Client: The target is an N-acetyltransferase domain-containing protein from Gammaproteobacteria, with the sequence: MNKVVFRNCDENSEYWVALEKLFQTEWSDFQFVDTYKLESNLPPVIVALRENQVIGGLAYSRFKEPHGDSEVIWLNAVFVSNEWRGQGIASELINRGVRQVSATTQSNLYAYTNVPSLYESLDWLAVDIESELNHKVMKVPL

The starting minibinder is: MDKRNELRVLRISREDLQRLKRGDWVEAEGERARVTSVMIAYVPGEEPVKRVYAQGENADYLFRPVPQ

A model of the two together, with the target as the first chain:
Amino acid sequence: MNKVVFRNCDENSEYWVALEKLFQTEWSDFQFVDTYKLESNLPPVIVALRENQVIGGLAYSRFKEPHGDSEVIWLNAVFVSNEWRGQGIASELINRGVRQVSATTQSNLYAYTNVPSLYESLDWLAVDIESELNHKVMKVPL
Amino acid sequence: MDKRNELRVLRISREDLQRLKRGDWVEAEGERARVTSVMIAYVPGEEPVKRVYAQGENADYLFRPVPQ
């Protein structure tokens, strides 16, 4: 049976470099150092594991709230390797990502996505802001 | 005394967008606005998109690249 396990992961985890490499298969210039700076105070990333191999993950960033005054946490990178898509792994990563930040003081968690229907199926709402074609900013109350 | 509740979306060249950093000043609709927030958005199947917010006296501005 193909059991998928989810773990929180920071720069000290054995899975940190593996997730970075997985993201680099999709976004060749991806580097954690661009977003997980010391001052960012971001939650740990979340990895999806199958037989101790990283097959997907979720990372955060800080960015301006669309209609507020402050920088807040956003979901920034959510990716599942092609072989493992269609099994609800991205949805589980997103749901775990929401739970991880629910204790923060921000009112909403945000994401910028080209698959708003995935987020809608998880009860996220579109934010009323002009976006690129086929893209939306999505939010979920915390 | 009104909180700013208007966000304006502006298009700039991809070259200019890539150059902007937190703390920079940028021309926005006849005023100078200060870049206060920058993120690289990672969207599966696509090149990463730099998102830049700048705060002006008249509005907040989200900068988007001109279409290719």
């Amino acid at each position: 049976m193909n059991k998928v396990v989810f773990r929180n992961c920071d720069e000290n985890s054995e899975y940190w470099v593996a997730l970075e490499k997985l993201f680099q298969t999709e976004w060749s210039d991806f580097q954690f150092v661009d977003t997980y700076k010391l001052e960012s105070n971001l939650p740990p990333v979340i990895v999806a594991l199958r037989e101790n191999q990283v097959i997907g993950g979720l990372a955060y960033s800080r960015f301006k709230e669309p209609h507020g005054d402050s920088e807040v946490i956003w979901l920034n990178a959510v990716f599942v390797s092609n072989e493992w898509r269609g099994q609800g792994i991205a949805s589980e990563l997103i749901n775990r990502g929401v739970r991880q930040v629910s204790a923060t003081t921000q009112s909403n968690l945000y994401a910028y996505t080209n698959v708003p229907s995935l987020y809608e199926s998880l009860d996220w709402l579109a934010v009323d802001i002009e976006s690129e074609l086929n893209h939306k900013v999505m939010k979920v109350p915390l | 005394m009104d909180k700013r509740n208007e966000l304006r979306v502006l298009r700039i060249s991809r070259e200019d967008l890539q150059r902007l950093k937190r703390g920079d000043w940028v021309e926005a609709e006849g005023e100078r606005a200060r870049v206060t927030s920058v993120m690289i958005a990672y969207v599966p199947g696509e090149e990463p998109v730099k998102r830049v917010y700048a705060q002006g006296e008249n509005a907040d501005y989200l900068f988007r690249p001109v279409p290719q």

Consultant: Every structure and binding outcome here is a computed prediction, not a measurement.

Client: What does R4A do to the binder?

Consultant: It is expected to make no real difference. Binder position 4 lies in a loop, where neither arginine nor alanine keeps steady contact with the target. The starting sequence remains the working design.

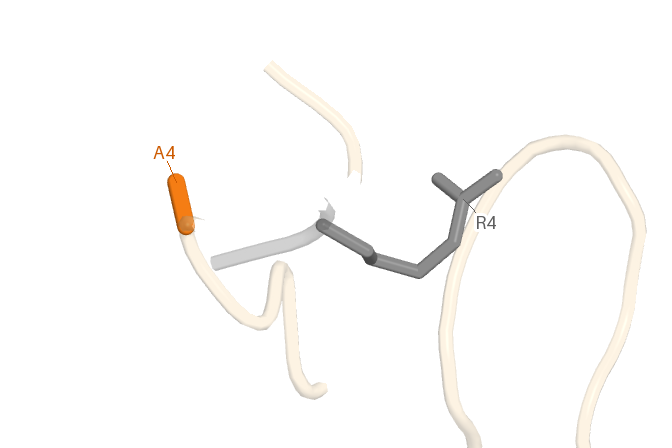
R4A, with no target residue near enough to draw; close-ups show old side chains in gray, new ones in orange and any target residues in blue. In every panel, a dashed line is a polar contact in that particular model; the text follows the consensus of the predictions, so the two can differ.

Client: What about I40F?

Consultant: That is expected to hurt badly, so I40 stays. This residue, in the binder's third strand, hydrogen-bonds to the target's N76 through its backbone, and the mutant has no reliable predicted binding arrangement. The contacts don't explain why, though a bulky ring might disturb the binder's own packing.

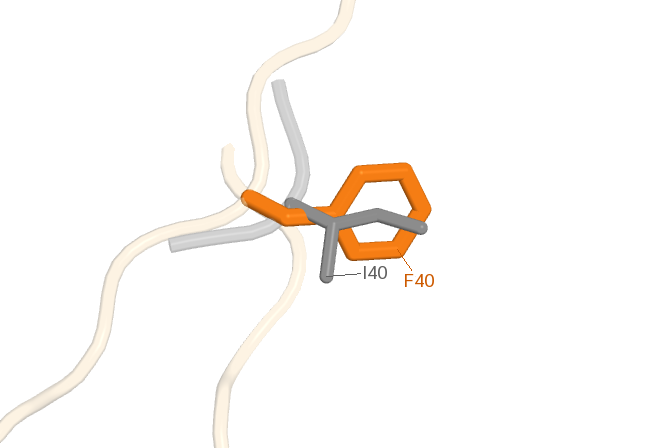
I40F laid onto the earlier design's pose, with no target residue near enough to draw.

Client: And S37A?

Consultant: It is expected to hurt. S37, also in the third strand, rests against the target's F63, K64 and E71, hydrogen-bonding to E71 and the K64 backbone. Alanine still touches F63 and E71 but forms neither bond, which suggests that the small hydroxyl matters. The serine is kept.

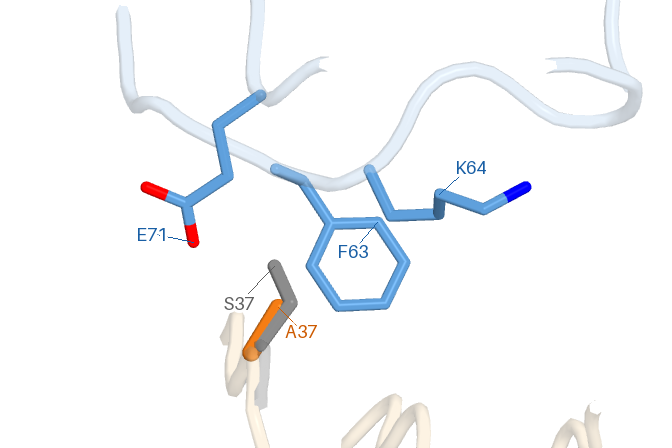
S37A beside the target's F63, K64 and E71.

Client: How does M39F fare?

Consultant: This mutation is expected to hurt severely and is dropped. M39 reaches from the third strand across the target's S61, F63, W74 and N76. With phenylalanine, the prediction finds no convincing placement for the binder. A rigid ring may not fit where a flexible methionine does.

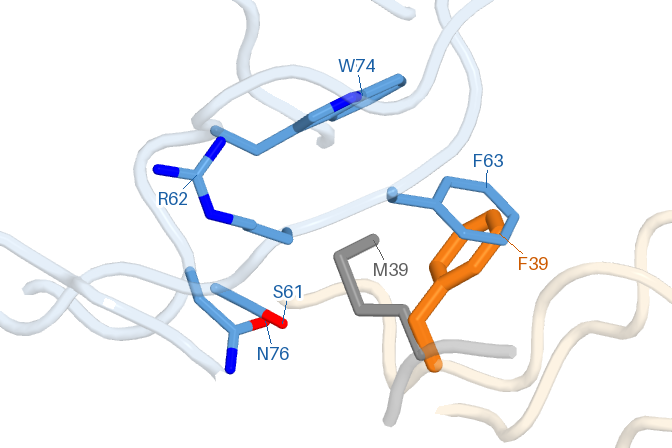
M39F laid onto the earlier design's pose, near the target's S61, F63, W74 and N76.

Client: What happens with M39L+Y42F?

Consultant: The pair is expected to hurt a great deal, and both are discarded. Besides replacing the methionine, it removes the hydroxyl from binder loop residue Y42, which lies against the target's W27, F30, N76 and A77 and pairs backbone to backbone with N76. The mutant's placement is too uncertain to read contacts from, and neither mutation can be blamed alone.

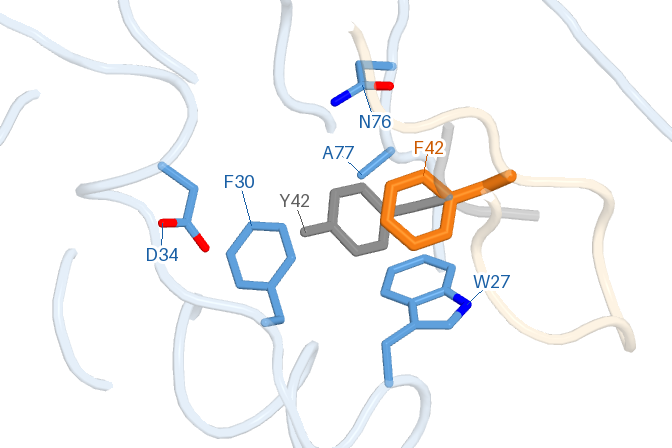
Y42F laid onto the earlier design's pose, near the target's W27, F30, N76 and A77.

Client: What about V43I+R64M?

Consultant: Together they are expected to help, and this mutant becomes the working design. In the binder's loop, I43 keeps valine's backbone hydrogen bond to the target's W27 and its packing against Y112 and N114. In the fifth strand, M64 still lies against the target's S131 and E132 but gives up arginine's salt bridge to E132. Elsewhere, binder R11 gains a salt bridge to target E130, and binder P65 meets E132. The benefit may come from this resettling, but it can't be assigned to either mutation.

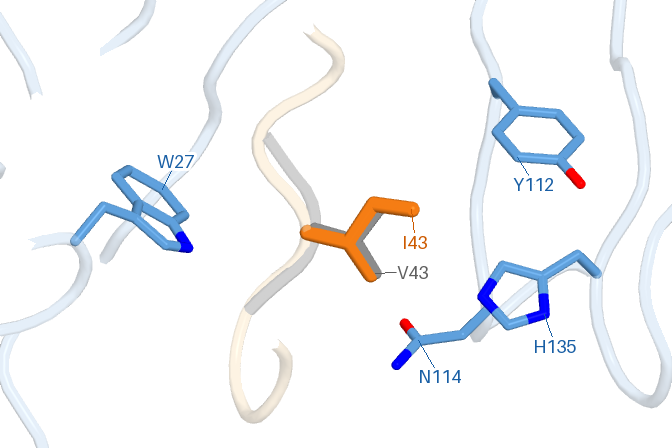
V43I among the target's W27, Y112, N114 and H135.

Client: What does R22F do?

Consultant: Little change is expected. Binder loop residue R22 forms a salt bridge with the target's E71, whereas phenylalanine finds no lasting partner. That bridge appears dispensable, but with nothing gained, R22 stays.

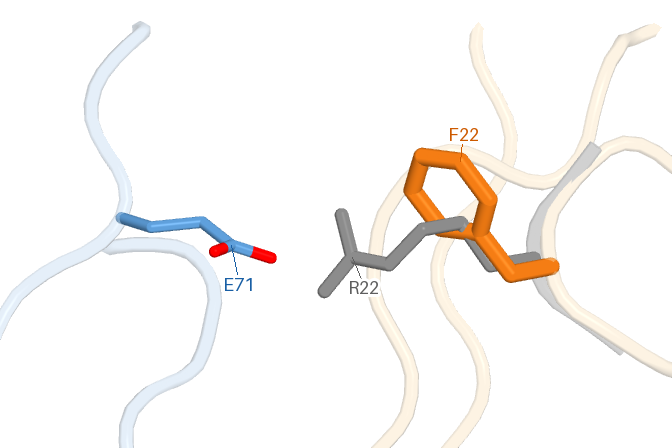
R22F near the target's E71.

Client: And S37K+P44Q?

Consultant: That combination is expected to hurt badly and is not kept. Like alanine, binder K37 loses serine's hydrogen bonds to the target's E71 and K64. In the loop, Q44 keeps a backbone bond to target N114 but trades proline's packing on W27 for contacts with F79, R85 and the V80 backbone. The binder's R22 also loses its salt bridge. Losing the serine plausibly contributes, though the two effects can't be separated.

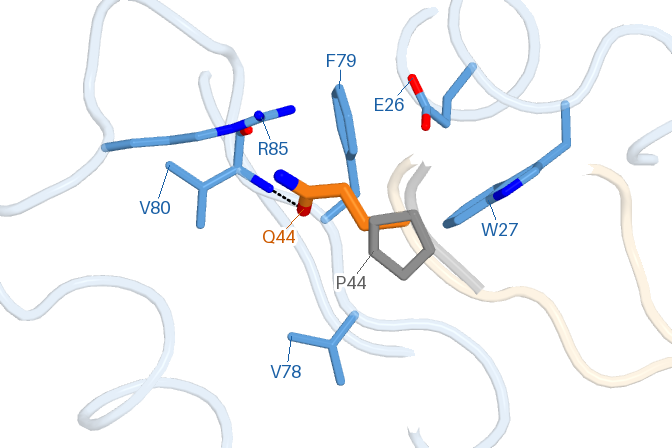
P44Q near the target's W27, F79, V80 and R85.

Client: How about Y42K?

Consultant: It is expected to leave binding about the same, so Y42 remains. Lysine still lies against the target's W27, F30 and A77, with a backbone hydrogen bond to N76. Its long hydrocarbon stem can apparently stand in for the ring.

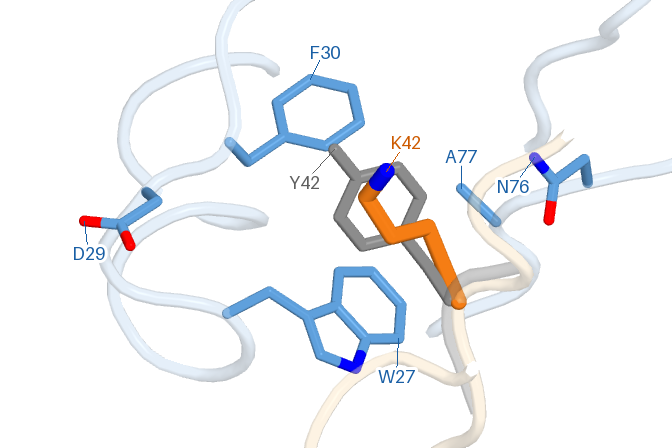
Y42K beside the target's W27, F30, N76 and A77.

Client: What comes of I43V+V49I?

Consultant: No real change is expected, and neither is adopted. Binder V43 keeps its bond to the target's W27 and its contact with N114, but touches H135 instead of Y112. In the fourth strand, V49 only grazes the target's Y112 and E132, while the longer isoleucine settles against both and H135. The extra packing brings no net predicted gain.

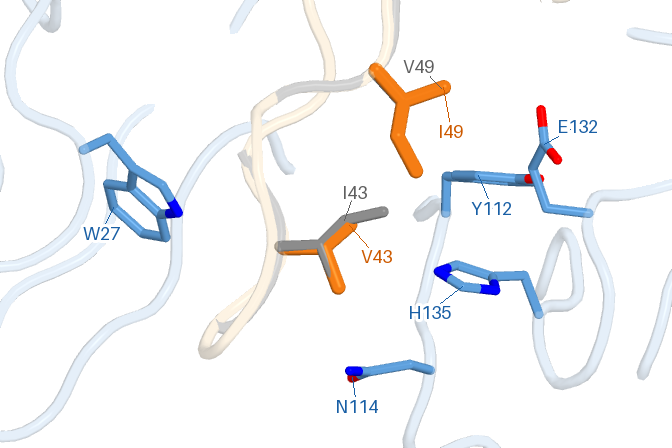
I43V+V49I among the target's W27, Y112, N114, E132 and H135.

Client: What about M39V?

Consultant: This one is expected to be roughly neutral, and M39 stays. Valine keeps the contact with target F63 but loses S61 and W74, while binder R51 now meets W74, perhaps compensating. Set beside phenylalanine, this suggests that the site accepts a smaller side chain more readily than a bulkier one.

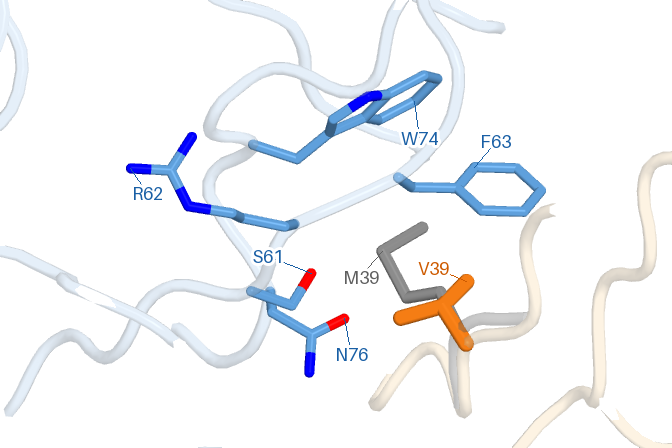
M39V near the target's S61, F63 and W74.

Client: And I43S?

Consultant: Binding is expected to hold about steady, so I43 is retained. Serine preserves the backbone bond to the target's W27 and the contact with N114. It loses packing on Y112 but hydrogen-bonds to H135, which binder E46 no longer does. The backbone bond, shared by valine, isoleucine and serine, may matter more than the side chain.

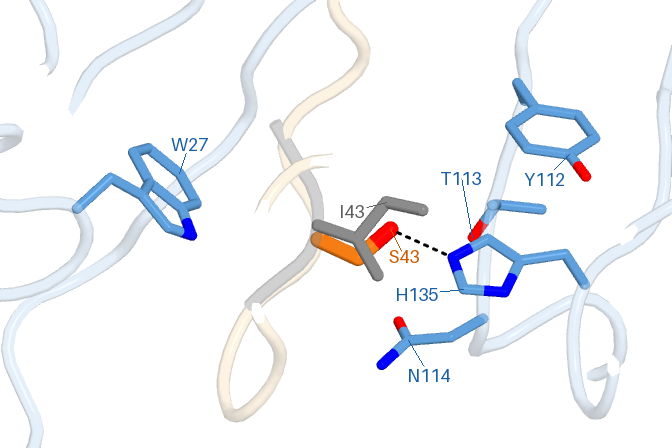
I43S among the target's W27, Y112, N114 and H135.

Client: What does I40S+Y42T do?

Consultant: It is expected to change little, and the working design stands. Binder S40 keeps the backbone bond to the target's N76, so isoleucine is not essential there. T42 loses tyrosine's contact with F30 but still touches W27 and A77, and adds hydrogen bonds to N76 and the A77 backbone. Polar contacts may be making up for the lost ring.

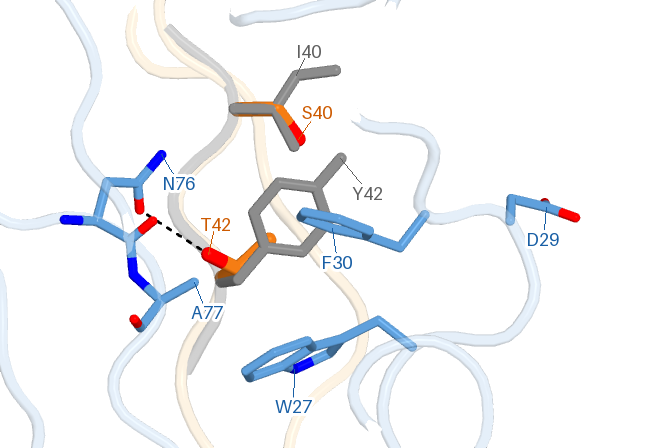
I40S+Y42T near the target's W27, F30, N76 and A77.

Client: What about R4A in the current working design?

Consultant: Again it is expected to make no difference. Neither side chain holds on to the target, and R4 stays.

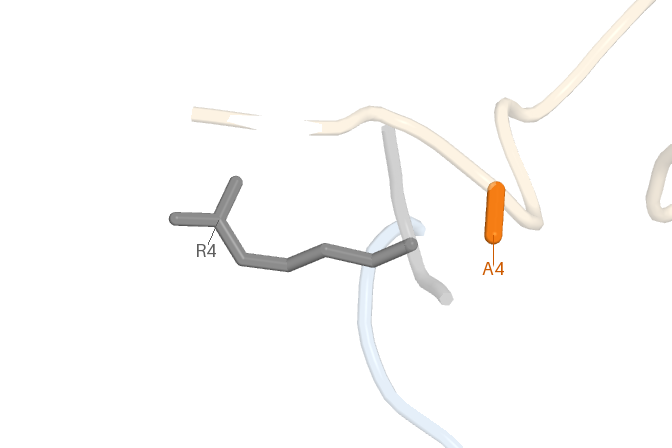
R4A with the old binder laid onto the new pose, and no target residue near enough to draw.

Client: How does R51L fare?

Consultant: It is expected to help, and it joins the working design. In the binder's fourth strand, leucine lies against the target's F63 and Y112, just as arginine does. An uncharged, hydrophobic side chain probably suits that aromatic surface better. The binder's first strand also adjusts: L7 moves from target I129 to P66 and H67, and V9 picks up I129.

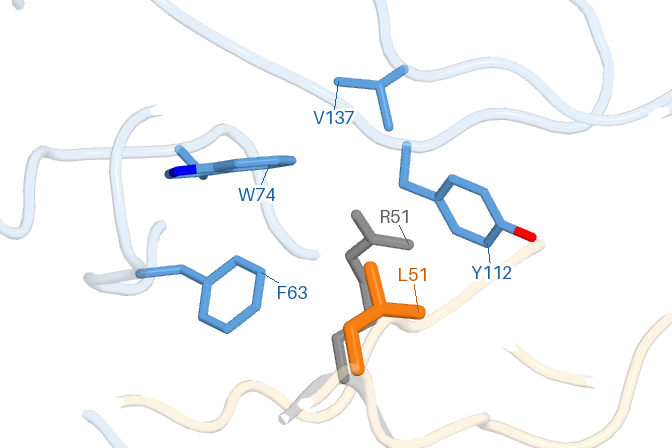
R51L among the target's F63, W74, Y112 and V137.

Client: And E46Y+L51V?

Consultant: They are expected to hurt, so neither is kept. In the binder's loop, Y46 rests against the target's N114 and H135 but lacks glutamate's hydrogen bonds to them. The shorter V51 keeps target F63 but no longer reaches Y112. Either loss could be responsible.

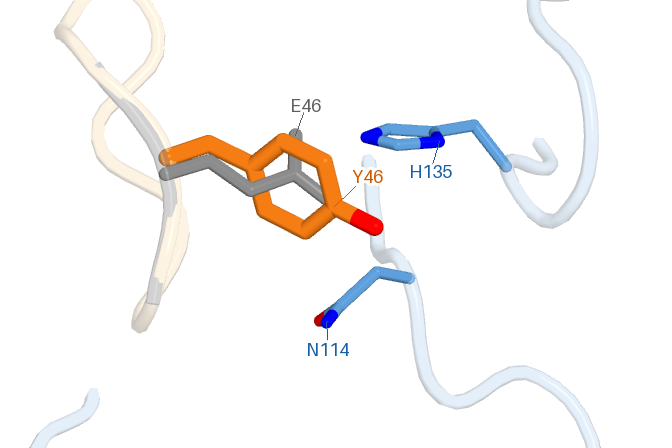
E46Y beside the target's N114 and H135.

Client: Which design comes out best overall?

Consultant: The one carrying V43I+R51L+R64M. It is predicted to bind far better than the starting design, with a confidently modelled interface. Its sequence is: MDKRNELRVLRISREDLQRLKRGDWVEAEGERARVTSVMIAYIPGEEPVKLVYAQGENADYLFMPVPQ

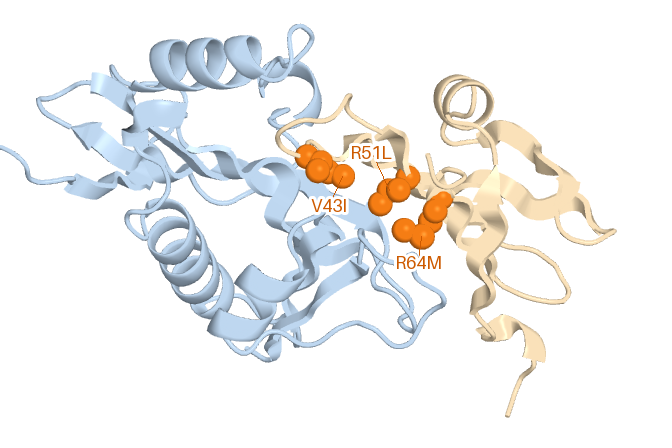
The final complex, with the target in pale blue, the binder in pale orange and the side chains that differ from the start as orange spheres.

Client: So what does this target want from a binder?

Consultant: The predictions favor hydrophobic cover for the target's aromatic strand residues. Binder M39, L51, Y53 and L62 gather around F63, while I43, L51 and M64 meet Y112. Leucine in place of arginine at binder position 51 is the only improvement traced to a single mutation. Position 39 suits methionine and tolerates valine.

They also favor specific hydrogen bonds around that patch. Binder position 37 does best with serine, which bonds to the target's E71 and K64 backbone. The backbone of binder residues 40 and 42 to 45 grips the target's N76, W27, N114 and E26, and several side chains are tolerated at 42 and 43. P44 and E46 are worth keeping, though each is changed only alongside another mutation.

The predictions argue against phenylalanine at binder positions 39 and 40, against losing the hydroxyl at 37, and against the pairs M39L+Y42F, S37K+P44Q and E46Y+L51V. They give little weight to the salt bridge from binder R22, and extra contacts alone do not guarantee better predicted binding.